Interviewer: How does a minibinder grip a site made largely of loops, where glycines and charged side chains mingle with nonpolar ones? That is the problem posed by this thioredoxin family protein from a Chloroflexota bacterium.

Target: MDIELLYFDGCPSWQHTLADLQALLAEAGRDDEVRLVKVDSMDAAERLRFLGSPTVRVDGRDVESGIPAEGYGMECRLYWVDGKPAGTPPREWLARAIAAG

Starting binder: GKYLGVSRLAKNLSEEEIDELVEEYRKEDEPPTIELDGYEYVIQKEYYDGKPYLIAKELKEANQ

Co-folded model of the target and the binder:
Amino acid sequence: MDIELLYFDGCPSWQHTLADLQALLAEAGRDDEVRLVKVDSMDAAERLRFLGSPTVRVDGRDVESGIPAEGYGMECRLYWVDGKPAGTPPREWLARAIAAG
Amino acid sequence: GKYLGVSRLAKNLSEEEIDELVEEYRKEDEPPTIELDGYEYVIQKEYYDGKPYLIAKELKEANQ
Repeated sequence: MDIELLYFDGCPSWQHTLADLQALLAEAGRDDEVRLVKVDSMDAAERLRFLGSPTVRVDGRDVESGIPAEGYGMECRLYWVDGKPAGTPPREWLARAIAAG
Repeated sequence: GKYLGVSRLAKNLSEEEIDELVEEYRKEDEPPTIELDGYEYVIQKEYYDGKPYLIAKELKEANQ
């Protein structure tokens, strides 16, 4: 299972997401590692299709459904979860993605 | 200053959804805001490359 955490240094919330991913993997009895990918240029953001920090992919699929194929940039990502804003993907989405992988 | 923190962009919303959210949080004589983890953000619609996005700009220390 390939787990990527893409992040931008200007948006520190990715550290919370890393902790969630590591905890979920340990709870599932898995030894997979989270691959950290630092996005430090607009060129990298476009090449990696980076929608903002943090972005989590499991086997190349973003944990958020229905994402756009444009709007890449070095910025902080806002998640809209059950009618409420969030600065990181909810733990439930991460758990679901890990279970499906 | 007015926006001292991080700006965040919602990537999975239609323009209609963005307009509804901005209007839902609209306040009399004040910009619409939301709260994330104890920080207040001003929300607004902005266009990038012809596509609309919901932007949240952190309002960390509004009074100076």

Designer: It has to complement both backbone and side chains. All structures and binding outcomes here are computed, not measured.

Interviewer: The first trial makes Leu9→Phe in the binder's loop, which grazes target Leu78, and Lys51→Arg in its third strand, salt-bridged to target Glu70. What happens?

Designer: It ranks better, and both substitutions carry forward. Phe9 lies against target Glu75 and forms backbone hydrogen bonds with Cys76 and Leu78, while Arg51 keeps the bridge. Either could be responsible.

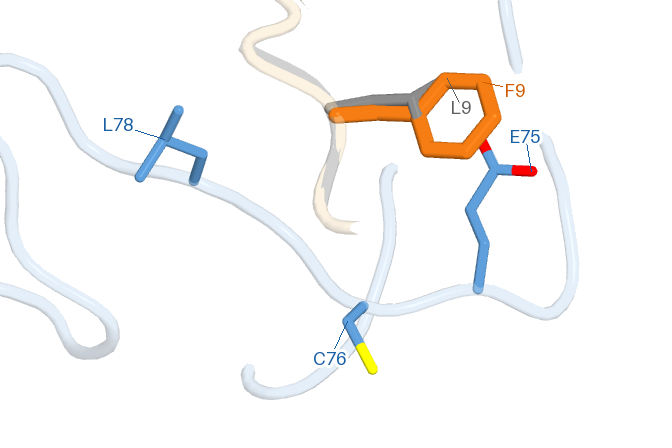
Leu9→Phe beside Glu75, Cys76 and Leu78, with the old side chain gray, the new orange and target residues blue. Throughout, dashed lines are the polar contacts of just the one model drawn; the description keeps to bonds found in a majority of the models.

Interviewer: What about Arg51→Lys, with Leu13→Phe in the loop and Leu21→Phe in the first helix? Both leucines touch target Trp80.

Designer: That ranks far worse than the best design so far, with no reliable pose. Lysine bridges in the starting design, so I suspect crowding by the rings.

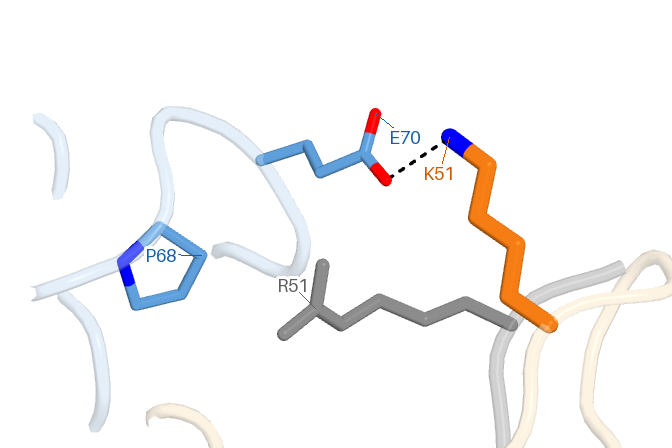
Arg51→Lys near target Pro68 and Glu70.

Interviewer: And Arg51→Ser, at the bridge, with Ala56→Val, on the same strand and just reaching target Leu78?

Designer: It scores far below, and its placement is uncertain. Serine cannot form a salt bridge, though the bulkier valine may also cost something.

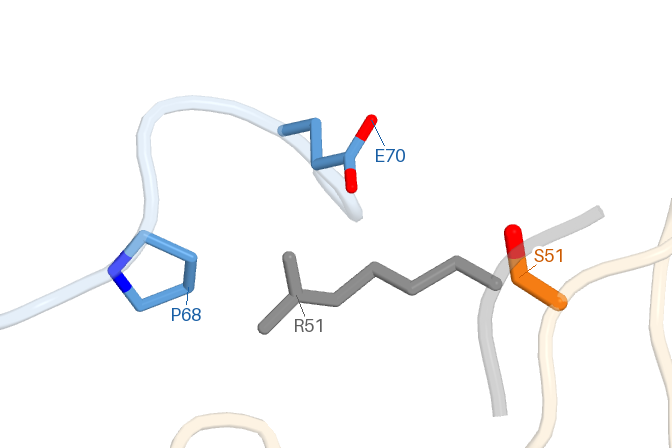
Arg51→Ser near target Pro68 and Glu70.

Interviewer: Take Gly5→Pro, Ser7→Tyr and Phe9→Leu in the loop. Gly5 has no steady partner, Ser7 brushes target Cys76, and Phe9 makes those backbone bonds.

Designer: Together they rank better and become the best design so far. The pose shifts: Pro5 meets target Cys76, Tyr7 covers Cys76, Leu78 and Gly87, and Leu9 touches Leu78 and Tyr79. Binder Val6 and Arg8 gain backbone bonds to target Cys76 and Gly71, respectively. Tyrosine plausibly covers surface that serine cannot reach.

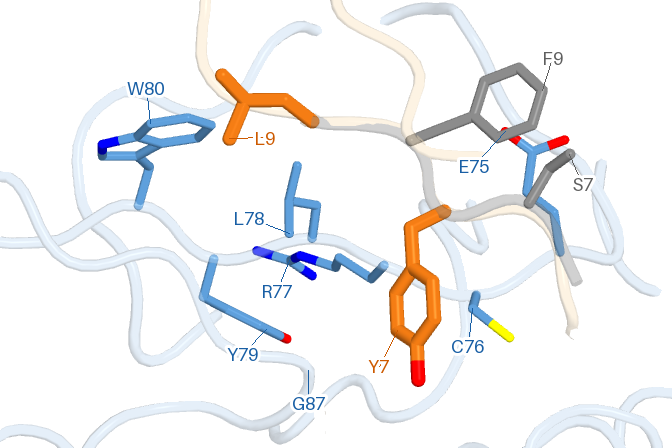
Phe9→Leu and Ser7→Tyr beside target Cys76, Leu78, Tyr79 and Gly87.

Interviewer: What of Val6→Pro, Ala10→Pro and Asp29→Asn, all in loops? Val6 has that bond, Ala10 contacts target Leu51 and Arg77, and Asp29 has no lasting contact.

Designer: The ranking is about level, so none is kept. Both prolines preserve the old contacts, and small gains and losses elsewhere may cancel.

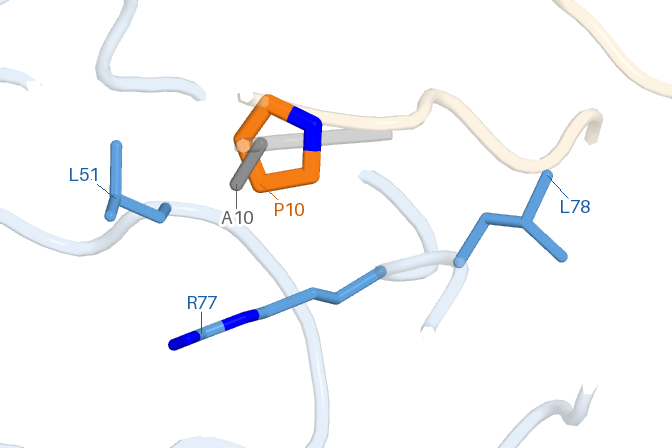
Ala10→Pro beside target Leu51, Arg77 and Leu78.

Interviewer: Suppose Val6→Pro and Asp29→Asn come with Lys11→Pro instead? That loop lysine skims target Glu64 and Trp80.

Designer: This ranks worse. Pro11 rests on target Glu64 and Pro6 retains its bond, so the contacts leave the drop unexplained.

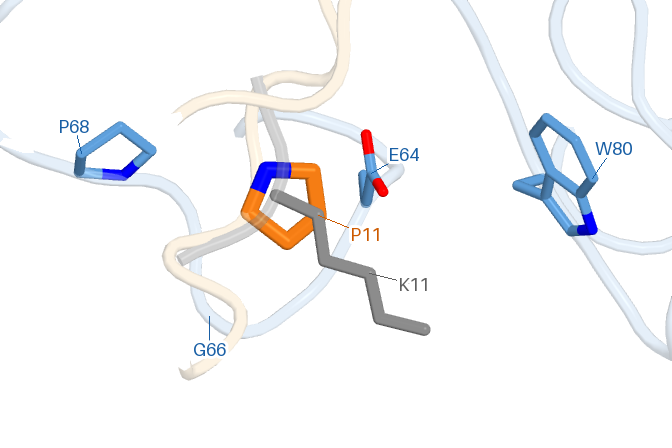
Lys11→Pro near target Glu64, Gly66, Pro68 and Trp80.

Interviewer: Consider Leu21→Gln, against target Trp80; Leu36→Val, in the first strand against target Leu78, Pro85 and Ala86; and Tyr53→His, in the third strand, grazing target Gly71.

Designer: It scores about the same and is set aside. Gln21 still meets the tryptophan, His53 still grazes the glycine, and Val36 keeps only target Ala86. These positions seem to have some latitude.

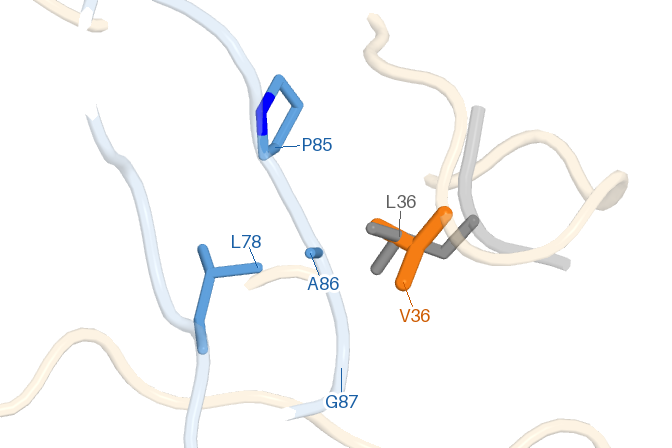
Leu36→Val beside target Leu78, Pro85 and Ala86.

Interviewer: How about Pro5→Glu, Leu9→Arg and Ala56→Leu? Pro5 touches target Cys76, Leu9 touches Leu78 and Tyr79, and Ala56 just reaches Leu78.

Designer: They rank far worse, without a dependable pose. Charges may be unwelcome at these nonpolar contacts, or leucine may be too large.

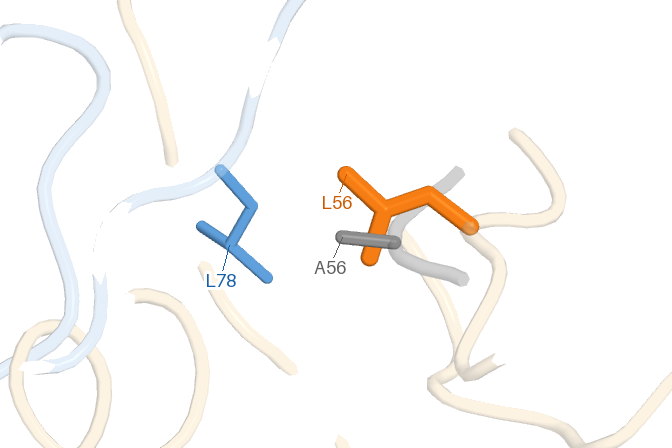
Ala56→Leu near target Leu78, with the variant laid onto the earlier pose.

Interviewer: Now Tyr7→Leu, Lys11→Ser and Tyr25→Asn. Tyr7 spans target Cys76, Leu78 and Gly87, and Lys11 makes only glancing contacts. Tyr25, in the first helix, lies on target Trp80 and hydrogen-bonds to the Gly83 backbone.

Designer: The variant scores far below, with no convincing placement. Losing both aromatic rings probably removes too much packing.

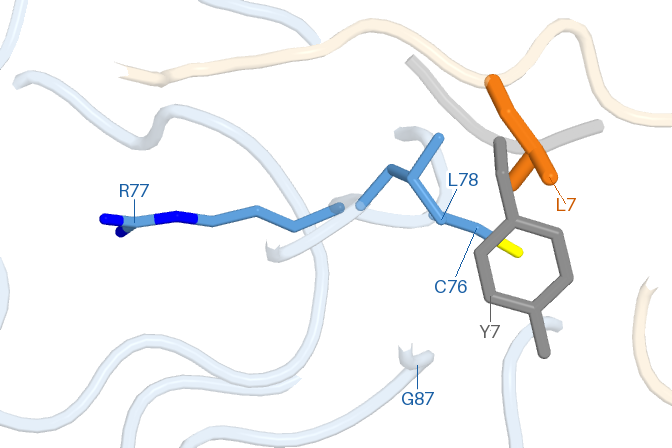
Tyr7→Leu near target Cys76, Leu78 and Gly87.

Interviewer: What if Tyr7→Ser and Leu9→Phe, both on target Leu78, join Asp37→Asn, in a loop brushing target Ser13?

Designer: That ranks far worse. The pose shifts, Phe9 regains its backbone bonds, Ser7 hardly reaches target Cys76, and Asn37 has no partner. Pro5 loses its contact too, suggesting that it cannot hold this arrangement alone.

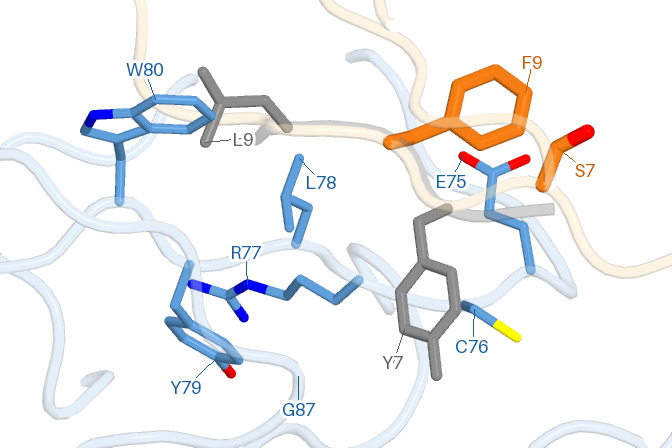
Leu9→Phe and Tyr7→Ser beside target Glu75, Cys76 and Leu78.

Interviewer: And just Val6→Pro, at the bond to target Cys76, with Lys11→Pro, near target Glu64 and Trp80?

Designer: The pair scores below the best design so far. Pro11 reaches target Pro68 and Glu70, but binder Ala10 loses target Leu51 and Arg77, perhaps a poor trade.

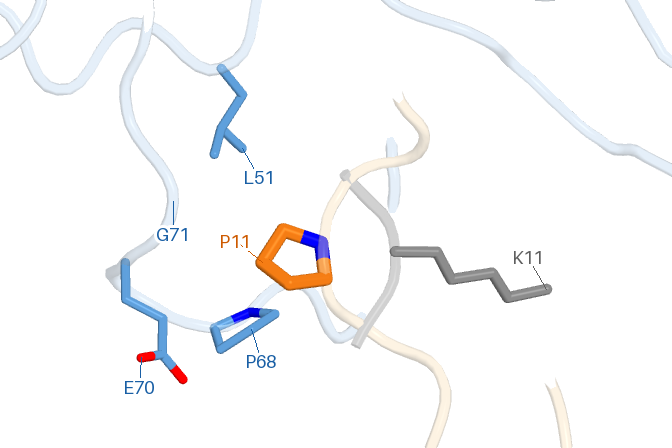
Lys11→Pro near target Pro68 and Glu70, with the old binder laid onto the new pose.

Interviewer: Does Lys11→Pro fare differently with Asp37→Thr? Both old residues touch the target only lightly.

Designer: It ranks far worse and yields no trustworthy pose. Such faint contacts don't account for so large a fall.

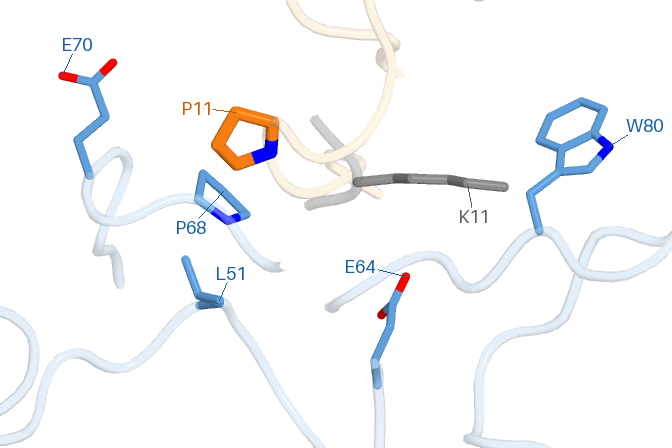
Lys11→Pro near target Glu64, Pro68 and Glu70, with the variant laid onto the earlier pose.

Interviewer: Take Tyr7→Leu and Leu9→Val, which share target Leu78, plus Arg51→Lys at the bridge.

Designer: These score far below. Leu7 keeps target Cys76 and Leu78 but misses Gly87, and Val9 exchanges target Tyr79 for Trp80. Lys51 bridges with less packing, and Val6 loses its backbone bond. Every tyrosine replacement at position 7 accompanies a large drop, which implicates the ring without isolating it.

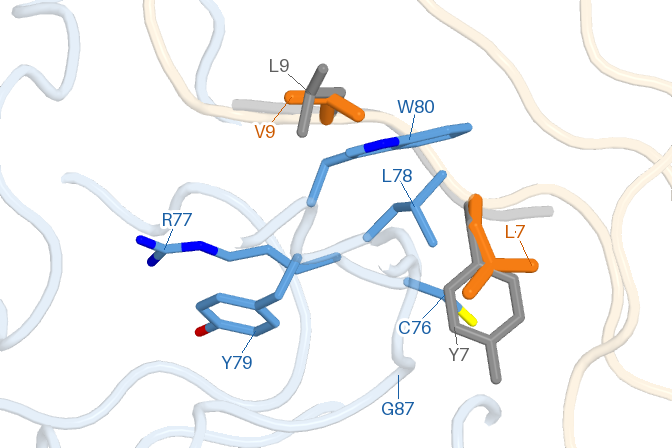
Tyr7→Leu and Leu9→Val beside target Cys76, Leu78 and Trp80.

Interviewer: What about Lys11→Pro, again replacing those light contacts, with Gln44→Ser, which has no steady partner on the second strand?

Designer: It ranks worse, although Pro11 meets target Pro68 and Glu70. Ser44 stays unengaged. The proline is the recurring suspect, possibly straining the loop.

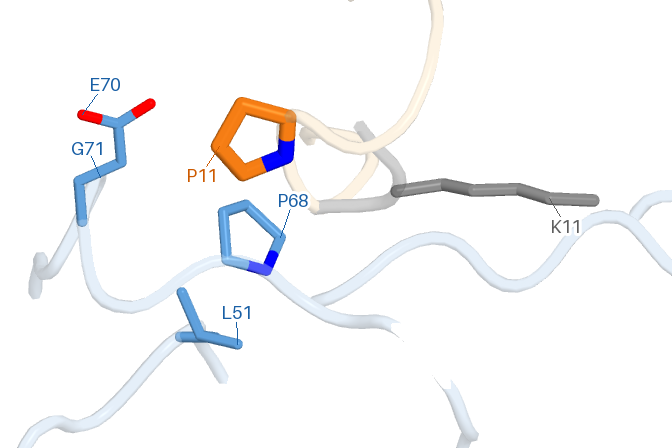
Lys11→Pro near target Pro68, Glu70 and Gly71, with the old binder laid onto the new pose.

Interviewer: And Ala10→Pro, Lys11→Pro and Ala62→Val? Ala10 sits on target Leu51 and Arg77, Lys11 skims Glu64 and Trp80, and Ala62, in the second helix, has no stable contact.

Designer: This scores above the best design so far and replaces it. Pro10 adds target Pro68, while Pro11 covers Pro68, Glu70 and Gly71. Binder Asn12 hydrogen-bonds to the target Gly66 backbone. Adjacent prolines may set a shape that neither achieves separately, although Val62, still without contacts, could contribute.

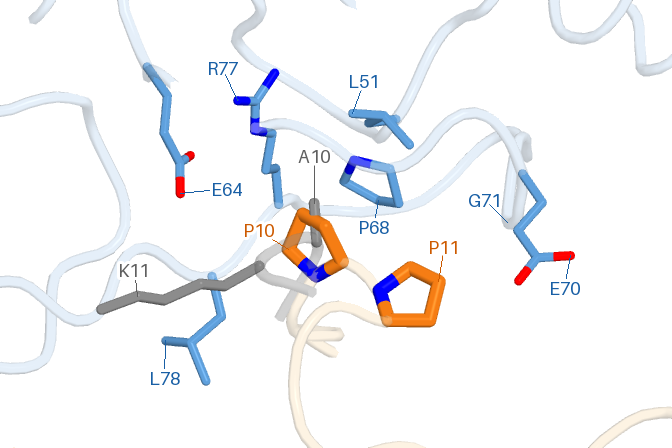
Ala10→Pro and Lys11→Pro beside target Leu51, Pro68, Glu70 and Arg77.

Interviewer: How do Tyr25→Phe, Leu36→Phe and Tyr53→Arg fare? Tyr25 holds target Trp80 and Gly83, Leu36 meets Leu78, Pro85 and Ala86, and Tyr53 grazes Gly71.

Designer: They rank far worse, with the pose unresolved. Phe25 lacks the hydrogen-bonding hydroxyl and Phe36 may be too bulky, but I can't exclude the arginine.

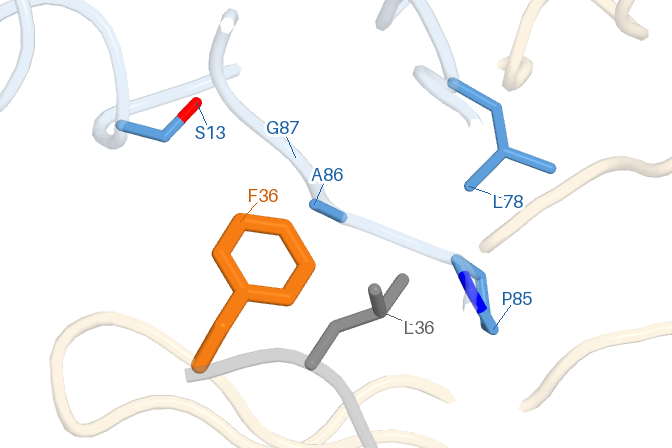
Leu36→Phe near target Leu78, Pro85 and Ala86.

Interviewer: What about Val6→Pro, Asn12→Ser and Asp37→Thr, in the loops? Val6 bonds to target Cys76, Asn12 bonds to Gly66 and touches Pro68, and Asp37 brushes Ser13.

Designer: The combination ranks better and is kept. All three contacts fade, yet binder Tyr7 gains target Arg77 and binder Ile43 gains target Trp80. Those gains also appear in variants that don't improve, so the reason remains unclear.

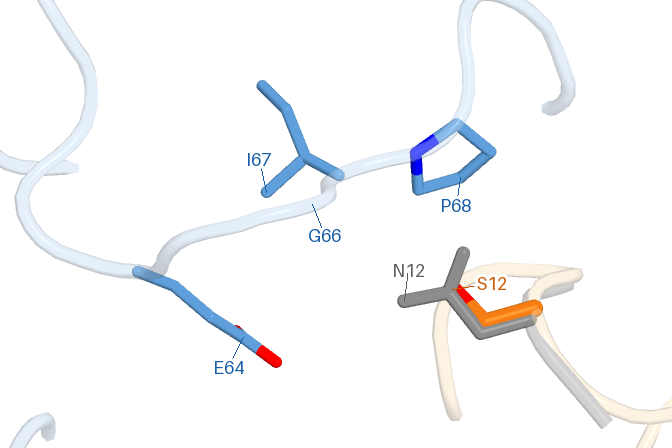
Asn12→Ser near target Gly66 and Pro68.

Interviewer: Which design is best overall?

Designer: That one, which ranks far better than the start and has a confidently predicted interface.

Final binder: GKYLPPYRLPPSLSEEEIDELVEEYRKEDEPPTIELTGYEYVIQKEYYDGRPYLIAKELKEVNQ

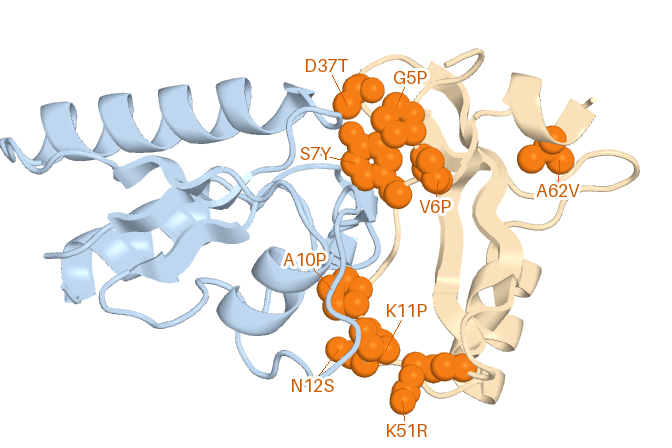
The final complex, with the target pale blue, the binder pale orange and side chains differing from the start as orange spheres.

Interviewer: So what does this target want?

Designer: The predictions favor a binder loop lying along target Cys76 to Leu78, with Pro5, an aromatic Tyr7 and a nonpolar Leu9 packing while Arg8 pairs backbones. They favor Pro10 and Pro11 together by target Pro68, and a long, positive side chain at binder position 51 for target Glu70. Target Trp80 is best surrounded by binder Leu21, Tyr25, Ile34, Ile43 and Leu54, with Tyr25 also bonding to target Gly83 and an aliphatic residue at binder position 36 beside target Ala86.

They disfavor, in the binder, Pro11 without Pro10, replacing Tyr7 or Tyr25, charges at 5 and 9, and extra bulk at 13, 21, 36 or 56. Each warning rests on combined substitutions, so individual blame remains an inference.